Scientist: What makes this site hard to bind? The target is a transcriptional regulator from an unclassified Moraxella, and the patch in question mixes very different chemistry. Lys19, Lys32 and Lys45 are positive, Glu15 is negative, Leu21 and Ile49 are greasy, and Gly22 to Thr24 form a loop.

Colleague: So a binder has to match charges of both signs and still cover nonpolar surface. One caution applies throughout: the structures and the binding outcomes we discuss are all computed, not measured in an experiment.

Scientist: These are the sequences. HC is the heavy-chain variable domain, LC the light-chain one, and residues are counted straight along each chain.
Target sequence: MNNIDALIQHYGSQELLAKALGVTQGAISQWKTGKTTISPTNALKIEKITDGKFKAVDLCPQLIEIEKLKAPSGN
Starting antibody, the first current lead: VH: EVQLQQSGAELVRPGSSVKISCKGSGYNFTIHPMNWVKQRPGQGLEWIGQINPKFDDANYNGKFKGKATLTADKSSSTAYMQLSSLTSEDSAVYFCASDSTTDVTAIEFWGQGTSVTVSS VL: DIVLTQSPASLTVSLGQRATISCRASESVSFDGKSYVHWYQQKPGQPPKLLIYRASSLQSGIPARFSGSGSRTDFTLTINPVEADDVATYYCQQNFDFPLTFGGGTKLEIK

Co-folded model of the target and the binder:
Amino acid sequence: MNNIDALIQHYGSQELLAKALGVTQGAISQWKTGKTTISPTNALKIEKITDGKFKAVDLCPQLIEIEKLKAPSGN
Amino acid sequence: EVQLQQSGAELVRPGSSVKISCKGSGYNFTIHPMNWVKQRPGQGLEWIGQINPKFDDANYNGKFKGKATLTADKSSSTAYMQLSSLTSEDSAVYFCASDSTTDVTAIEFWGQGTSVTVSS
Amino acid sequence: DIVLTQSPASLTVSLGQRATISCRASESVSFDGKSYVHWYQQKPGQPPKLLIYRASSLQSGIPARFSGSGSRTDFTLTINPVEADDVATYYCQQNFDFPLTFGGGTKLEIK
Repeated sequence: MNNIDALIQHYGSQELLAKALGVTQGAISQWKTGKTTISPTNALKIEKITDGKFKAVDLCPQLIEIEKLKAPSGN
Repeated sequence: EVQLQQSGAELVRPGSSVKISCKGSGYNFTIHPMNWVKQRPGQGLEWIGQINPKFDDANYNGKFKGKATLTADKSSSTAYMQLSSLTSEDSAVYFCASDSTTDVTAIEFWGQGTSVTVSS
Repeated sequence: DIVLTQSPASLTVSLGQRATISCRASESVSFDGKSYVHWYQQKPGQPPKLLIYRASSLQSGIPARFSGSGSRTDFTLTINPVEADDVATYYCQQNFDFPLTFGGGTKLEIK
């Protein structure tokens, strides 16, 4: 089960997922078919509303590179 | 019972701004986007945009960017639309509208409308 | 933007007759067997009222004489039989993609 299908199942439908995120059905369809990828903003929203069940970096791998551009940890 | 109560009619001068309100009750205001729709006299319906109170962000029809500003106050369950730089083209009835409280995402609940009249 | 074109712009029918209103989208508003077009009724001085959602699903509290059909780009609202209370303007609306858009409306009158 890929990430988008699992996310749809978690919410029960594409419609409920779209409502929870404030996006359109067209956006969900494009993610499901792979026509577009989930944006960093939407990936972060998904992680927040699922209380971390879905990780933003798993939905949008570009966030890994974005985090590298932020200040690195001093540890 | 779901209700959307809008503020009263506005008579304003060209070049000014107006802010109209829409108070939601009987449902969870925070998780349902609030839409704003314009209807000029004798004309059809035109979507202005929607505010998502949960994320405090808005999506606008490009025709209304710079004209309309959408905000929401979760603590009072009230959405606001500010219209700036008013002209006679802004004279219309403005509706707030929210989707169903069920798993249906179609807009179901509508306010009664707020008439804005811009007179020179 | 997805443009919704309604036809006819106005329609006059006799009580008890069938009224048929068309809505055509400039691009598909369907995905995975669902169509994201909705139908509204609006009477003068009132806000719109939801009749049909997702092309063919009857909203709670709406009489069964209202029905909807269609997919992808071509959608139809049918009122059969037409009653006096049905005098109104009817709009289709899509929420498949932003901006949300409405059809131009169809005014129904009874002769």

Scientist: The first mutant carries three HC edits: Ile31 to Tyr, Asp103 to Phe and Thr105 to Lys. Ile31 grazes target Lys19, Asp103 sits against Leu16, and Thr105 lies on Glu15 and Lys19. How does it do?

Colleague: It is disfavored by the calculation, so the current lead stays. The model gives no trustworthy placement for the new side chains. Lys105 may bring unwelcome positive charge near Lys19, but three edits arrive together and none can be singled out.

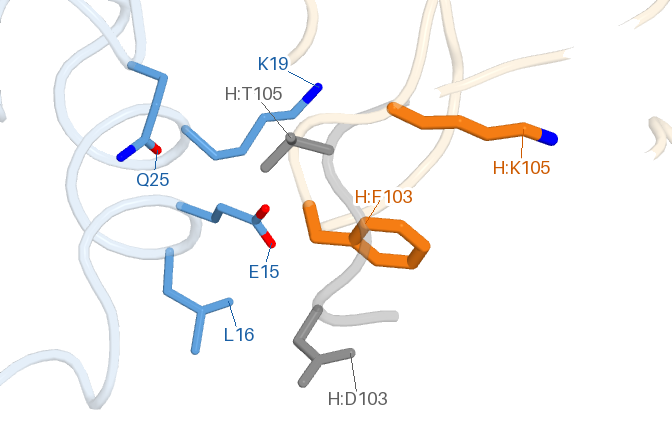
HC Asp103 to Phe and Thr105 to Lys near target Glu15, Leu16, Lys19 and Gln25, with old side chains gray, new ones orange and target residues blue. The close-ups each come from a single predicted structure, whose polar contacts are dashed; the discussion ignores those that don't recur across predictions.

Scientist: Next come HC Asn52 to Met, HC Lys54 to Phe and LC Gln59 to Ala. Asn52 only brushes Leu21 and Gly22, Lys54 rests on Ile49, and LC Gln59 has no steady contact.

Colleague: Predicted affinity is higher, and all three edits carry forward into the current lead. Met52 now rests on Gly22, and Phe54 covers Lys48 and Ile49; LC Ala59 still touches nothing steadily. The model loses two salt bridges, HC Asp99 with Lys19 and LC Arg54 with Glu15. Removing Lys54's positive charge from a lysine-rich area may help, though the edits are not separated.

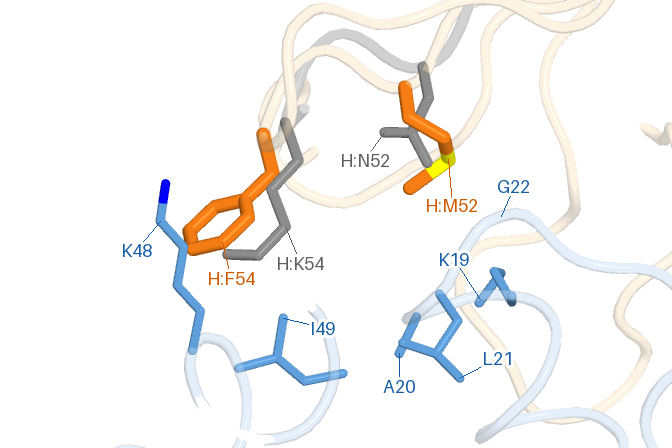
HC Asn52 to Met and Lys54 to Phe near target Lys19, Ala20, Leu21, Gly22, Lys48 and Ile49.

Scientist: Now HC Asp99 to Ser, HC Ser100 to His and LC Asp97 to Pro. In the current lead, Asp99 skims Lys19, Ser100 hydrogen-bonds to Lys19 through its backbone, and LC Asp97 hydrogen-bonds to Thr24.

Colleague: Computed binding goes down sharply, and the lead is unchanged. No reliable pose emerges, so the new contacts are unknown. One plausible factor is the loss of Asp99's negative charge beside Lys19.

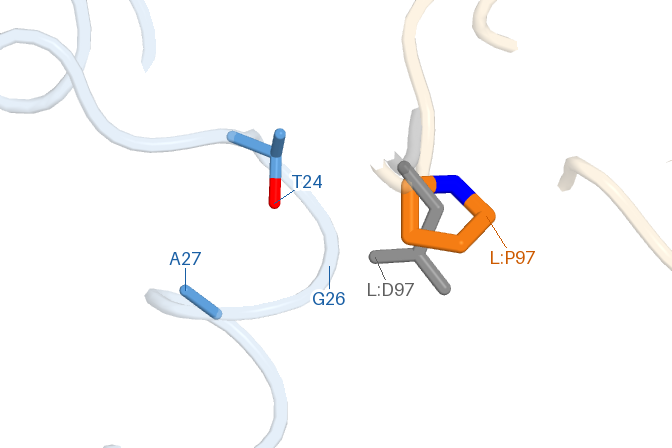
LC Asp97 to Pro, laid onto the earlier design's pose, near target Thr24, Gly26 and Ala27.

Scientist: What about HC Phe55 to Val, HC Thr105 to Val and LC Asp97 to Leu? Phe55 covers Leu21, Lys45 and Ile49; Thr105 lies on Glu15 and Lys19; LC Asp97 holds Thr24 by a hydrogen bond.

Colleague: This mutant is predicted to impair binding severely, and it is dropped. Its interface can't be placed with confidence either. Val is much smaller than Phe, so it probably covers less of the greasy patch, but the other two edits may share the blame.

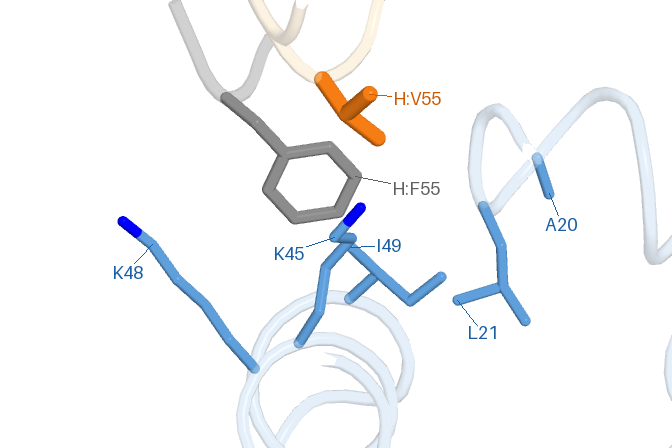
HC Phe55 to Val near target Ala20, Leu21, Lys45, Lys48 and Ile49.

Scientist: Then HC Phe54 to Asn, HC Asp103 to Val and LC Asp32 to Glu. Phe54 is the residue on Lys48 and Ile49, Asp103 sits against Leu16, and LC Asp32 forms a salt bridge with Lys32.

Colleague: The calculation favors it, and these three edits join the current lead. Asn54 merely grazes Ala20, and Val103 has no steady contact. LC Glu32 keeps the Lys32 salt bridge and hydrogen-bonds to Gln14. The salt bridges from HC Asp99 to Lys19 and LC Arg54 to Glu15 return, while HC Ser100 loses its backbone hydrogen bond. The longer acid at LC 32 may help by reaching both partners; the gain still belongs to the set.

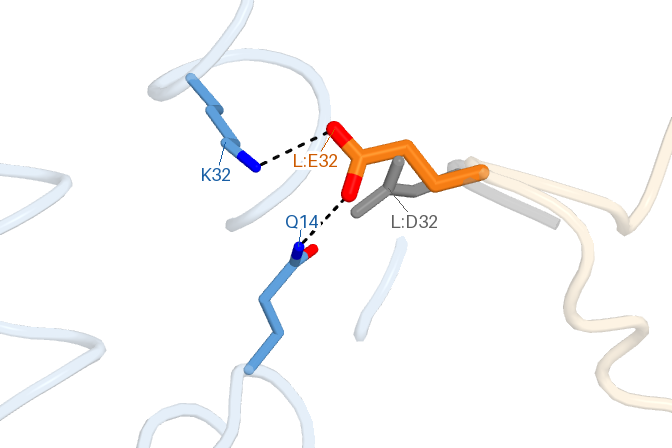
LC Asp32 to Glu near target Gln14 and Lys32.

Scientist: Consider HC Ile31 to Asn, HC Pro33 to Gly and LC Phe96 to Met. Ile31 grazes Lys19 and Pro33 rests on it. LC Phe96 makes backbone hydrogen bonds to Thr24 and Gly26, while its ring lies on Gln25 and Gly26.

Colleague: Predicted affinity is essentially unchanged, so the current lead stands. Asn31 and Gly33 make no steady contact. LC Met96 keeps both backbone hydrogen bonds and still covers Gln25, though not Gly26. Met is also large and nonpolar, which may be why the swap is tolerated.

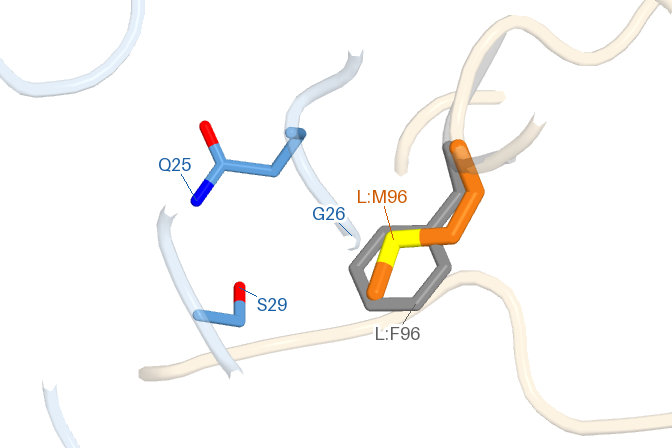
LC Phe96 to Met near target Gln25, Gly26 and Ser29.

Scientist: Three LC edits now: Phe31 to Ser, Lys34 to Glu and Phe96 to Ser. Phe31 covers Gln14, Ser29, Lys32 and Thr33, Lys34 forms a salt bridge with Glu15, and Phe96 plays the role just described.

Colleague: Computed binding falls a long way, and the lead is kept. Ser31 hydrogen-bonds to Gln25, Glu34 finds no steady partner, and Ser96 retains only the backbone hydrogen bonds. LC Glu32 also loses its salt bridge with Lys32. Placing Glu34 near Glu15 sets like charges against each other, a likely but unisolated cause.

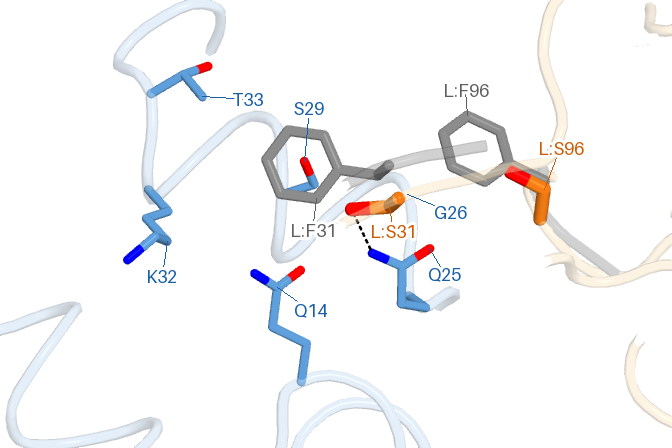
LC Phe31 to Ser and Phe96 to Ser near target Gln14, Gln25, Gly26, Ser29, Lys32 and Thr33.

Scientist: How about HC Thr105 to Ile, LC Glu32 to Pro and LC Tyr36 to Trp? Thr105 touches Glu15, LC Glu32 binds Gln14 and Lys32, and LC Tyr36 lies on Glu15 and Gln25 with a hydrogen bond to Gln25.

Colleague: The calculation strongly disfavors it, and the current lead survives. There is no dependable pose to read. Pro32 cannot offer Lys32 a negative charge, which may account for part of the loss.

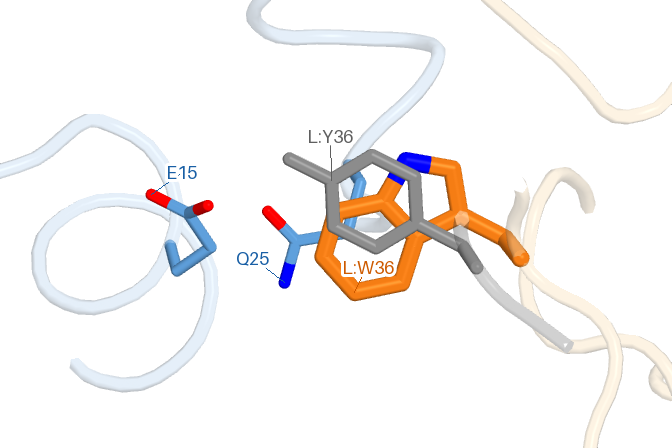
LC Tyr36 to Trp near target Glu15 and Gln25.

Scientist: And HC Asp57 to Gly with LC Phe31 to Tyr and LC Tyr36 to Phe? Asp57 forms a salt bridge with Lys45; the two LC rings cover Gln14, Ser29, Lys32 and Thr33, and Glu15 and Gln25, respectively.

Colleague: Predicted affinity is far lower, so nothing carries over. The new contacts can't be assigned. Gly57 has no charge to pair with Lys45, a reasonable suspect, but the small changes to the rings can't be cleared.

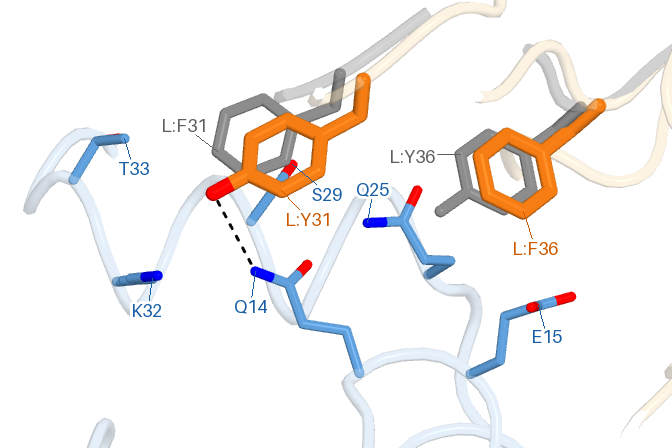
LC Phe31 to Tyr and Tyr36 to Phe near target Gln14, Glu15, Gln25, Ser29, Lys32 and Thr33.

Scientist: Next, HC His32 to Gln, HC Met52 to Glu and LC Asn95 to Leu. His32 lies on Lys19 and hydrogen-bonds to it, Met52 rests on Gly22, and LC Asn95 just reaches Thr24 and Gln25.

Colleague: This one is predicted to impair binding heavily; the lead does not move. The model settles on no believable arrangement. Glu52 puts a charge where a nonpolar side chain sat, which may be costly, though His32 is lost too.

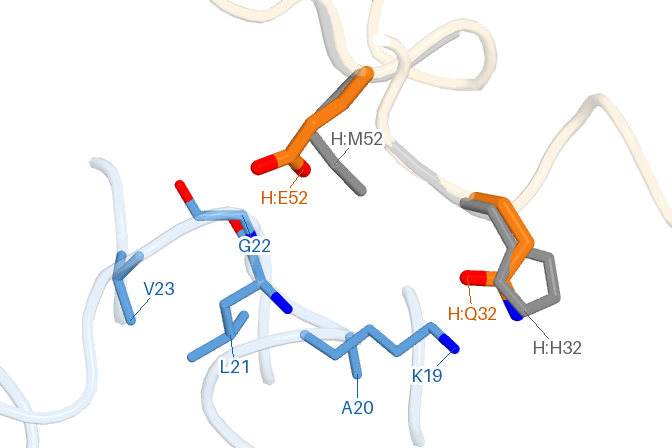
HC His32 to Gln and Met52 to Glu, laid onto the earlier design's pose, near target Lys19, Ala20, Leu21, Gly22 and Val23.

Scientist: HC Asp57 to Gly appears again, now with LC Arg54 to Lys and LC Asn95 to Phe. Asp57 pairs with Lys45, LC Arg54 pairs with Glu15, and LC Asn95 brushes Thr24 and Gln25.

Colleague: Computed binding drops steeply, and the current lead remains. Gly57 and LC Phe95 have no steady contact, while LC Lys54 keeps the Glu15 salt bridge. HC Asp99 loses its salt bridge with Lys19. The missing Asp57 charge is again a likely contributor, not a proven one.

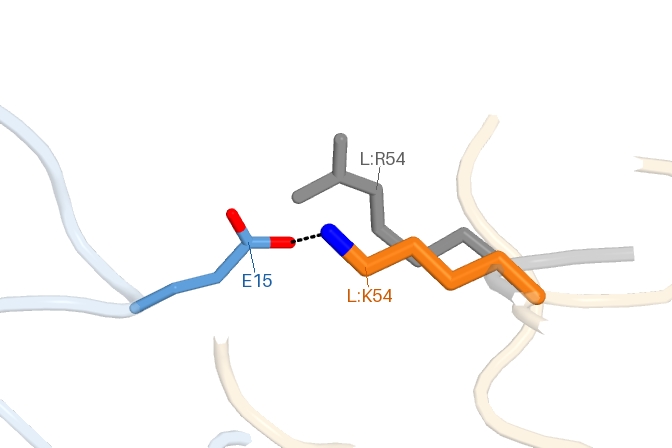
LC Arg54 to Lys near target Glu15.

Scientist: What do HC Ile31 to Val, HC Ser100 to Phe and LC Phe31 to Gln do? The two HC residues only graze Lys19, whereas LC Phe31 covers Gln14, Ser29, Lys32 and Thr33.

Colleague: Together they are strongly disfavored by the calculation, and none is kept. Val31 has no steady contact and Phe100 still just grazes Lys19. LC Gln31 hydrogen-bonds to Gln14 and Ser29 but no longer covers Lys32 or Thr33. Polar Gln probably can't replace the ring's broad nonpolar contact.

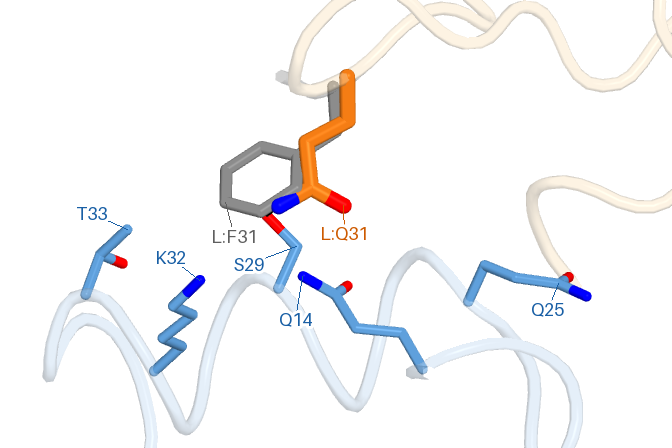
LC Phe31 to Gln near target Gln14, Gln25, Ser29, Lys32 and Thr33.

Scientist: Three HC edits follow: Ile31 to Thr, Gln50 to Ile and Asp99 to Glu. Ile31 skims Lys19, Gln50 skims Gly22, and Asp99 touches Lys19 and forms a salt bridge with it.

Colleague: Predicted affinity is much lower, and the lead holds. Thr31 still skims Lys19 and Ile50 has no steady contact. Glu99 touches Lys19 without the salt bridge. The charge is the same, so the extra length of Glu may be what fits poorly.

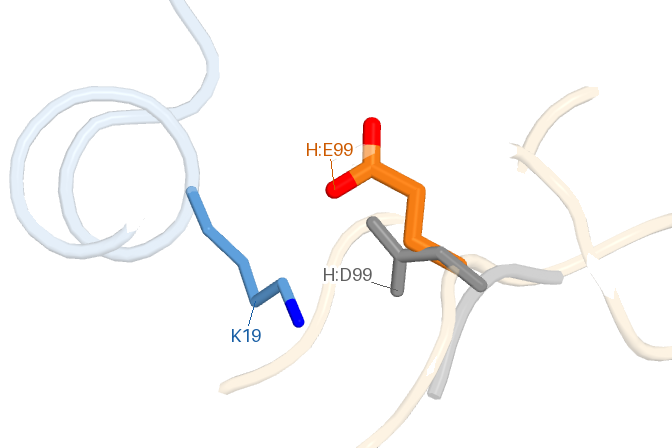
HC Asp99 to Glu near target Lys19.

Scientist: Then HC Ile31 to His, LC Phe31 to Leu and LC Tyr36 to Arg. HC Ile31 grazes Lys19, LC Phe31 covers the Gln14 to Thr33 patch, and LC Tyr36 contacts Glu15 and Gln25.

Colleague: Computed binding goes down by a wide margin, and the current lead stays put. The pose is too uncertain to interpret. Leu is nonpolar but has no aromatic ring, so it may be a poor stand-in for Phe; Arg36 is an equally open suspect.

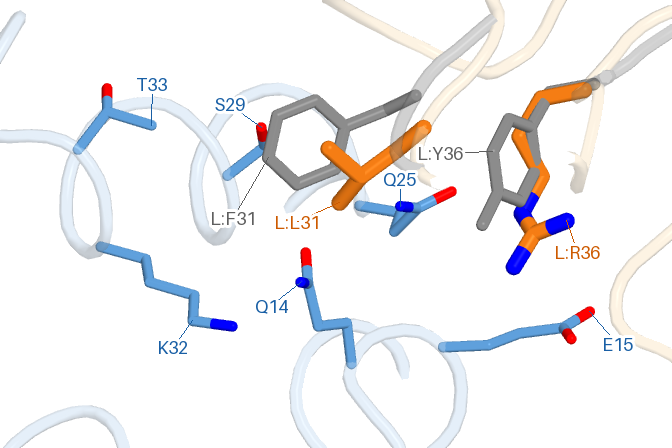
LC Phe31 to Leu and Tyr36 to Arg near target Gln14, Glu15, Gln25, Ser29, Lys32 and Thr33.

Scientist: Next are HC Asp57 to Ser, HC Ser100 to Thr and LC Glu32 to Ala. Asp57 pairs with Lys45, Ser100 grazes Lys19, and LC Glu32 binds Gln14 and Lys32.

Colleague: Binding is predicted to weaken greatly, so the lead is untouched. Ser57 only brushes Lys45, and Thr100 and LC Ala32 have no steady contact. Two acids facing two lysines are gone, which probably matters, although their shares can't be split.

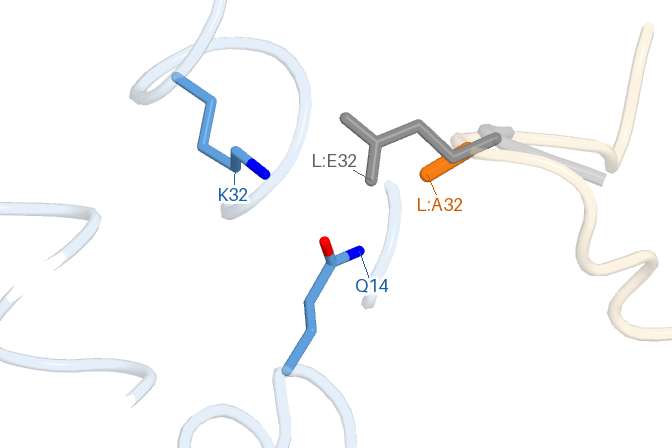
LC Glu32 to Ala near target Gln14 and Lys32.

Scientist: And HC Ser100 to Gly, LC Glu32 to Leu and LC Asp97 to Ala? Ser100 and LC Asp97 lightly touch Lys19 and Thr24, respectively, and LC Glu32 has its usual two partners.

Colleague: The calculation disfavors this mutant by a large margin too. Gly100 and LC Ala97 keep their light touches. LC Leu32 rests on Gln14 but has no charge for Lys32, a likely weakness.

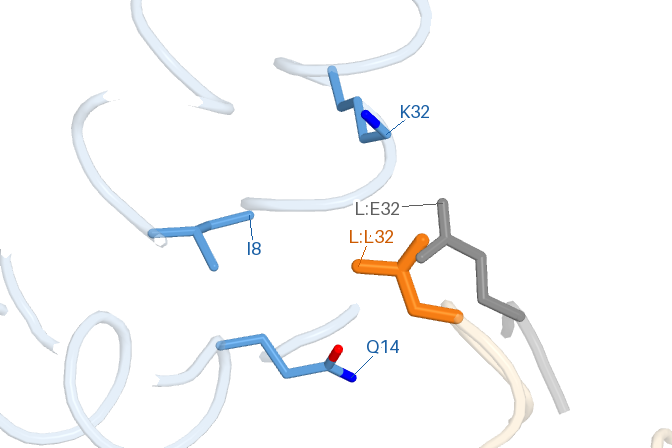
LC Glu32 to Leu near target Ile8, Gln14 and Lys32.

Scientist: Which design finishes on top?

Colleague: The one carrying HC Asn52 to Met, HC Lys54 to Asn, HC Asp103 to Val, LC Asp32 to Glu and LC Gln59 to Ala. Its predicted affinity is far higher than the starting antibody's, and its modelled interface is moderately confident.
Final antibody: VH: EVQLQQSGAELVRPGSSVKISCKGSGYNFTIHPMNWVKQRPGQGLEWIGQIMPNFDDANYNGKFKGKATLTADKSSSTAYMQLSSLTSEDSAVYFCASDSTTVVTAIEFWGQGTSVTVSS VL: DIVLTQSPASLTVSLGQRATISCRASESVSFEGKSYVHWYQQKPGQPPKLLIYRASSLASGIPARFSGSGSRTDFTLTINPVEADDVATYYCQQNFDFPLTFGGGTKLEIK

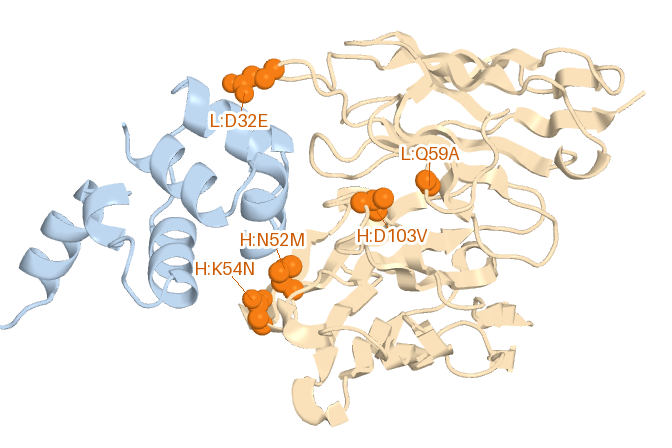
The whole final complex, target pale blue and binder pale orange, with side chains that differ from the start as orange spheres.

Scientist: So what does this target want from a binder?

Colleague: First, the predictions favor acids facing the lysines: HC Asp57 for Lys45, HC Asp99 for Lys19 and LC Glu32 for Lys32. Every mutant that removes one does far worse, and so does the one that lengthens Asp99 to Glu. Glu15 wants the opposite charge, supplied by LC Lys34 and Arg54, so an acid at LC 34 looks risky.

Second, they favor nonpolar cover: HC Phe55 over Leu21 and Ile49, HC Met52 on Gly22, and LC Phe31 across Gln14 to Thr33. Ser, Tyr, Gln and Leu at LC 31 all appear in much weaker mutants. LC Tyr36 is similar, with Trp, Phe and Arg all in failing company. LC 96 seems to need bulk more than a ring: Met passes, while Ser sits in a poor mutant.

Some positions look freer. HC 54 does better without Lys, as Phe and then Asn, and HC 31 and 33 tolerate Asn and Gly together. Since edits always come in threes, these are leanings, not verdicts on single residues.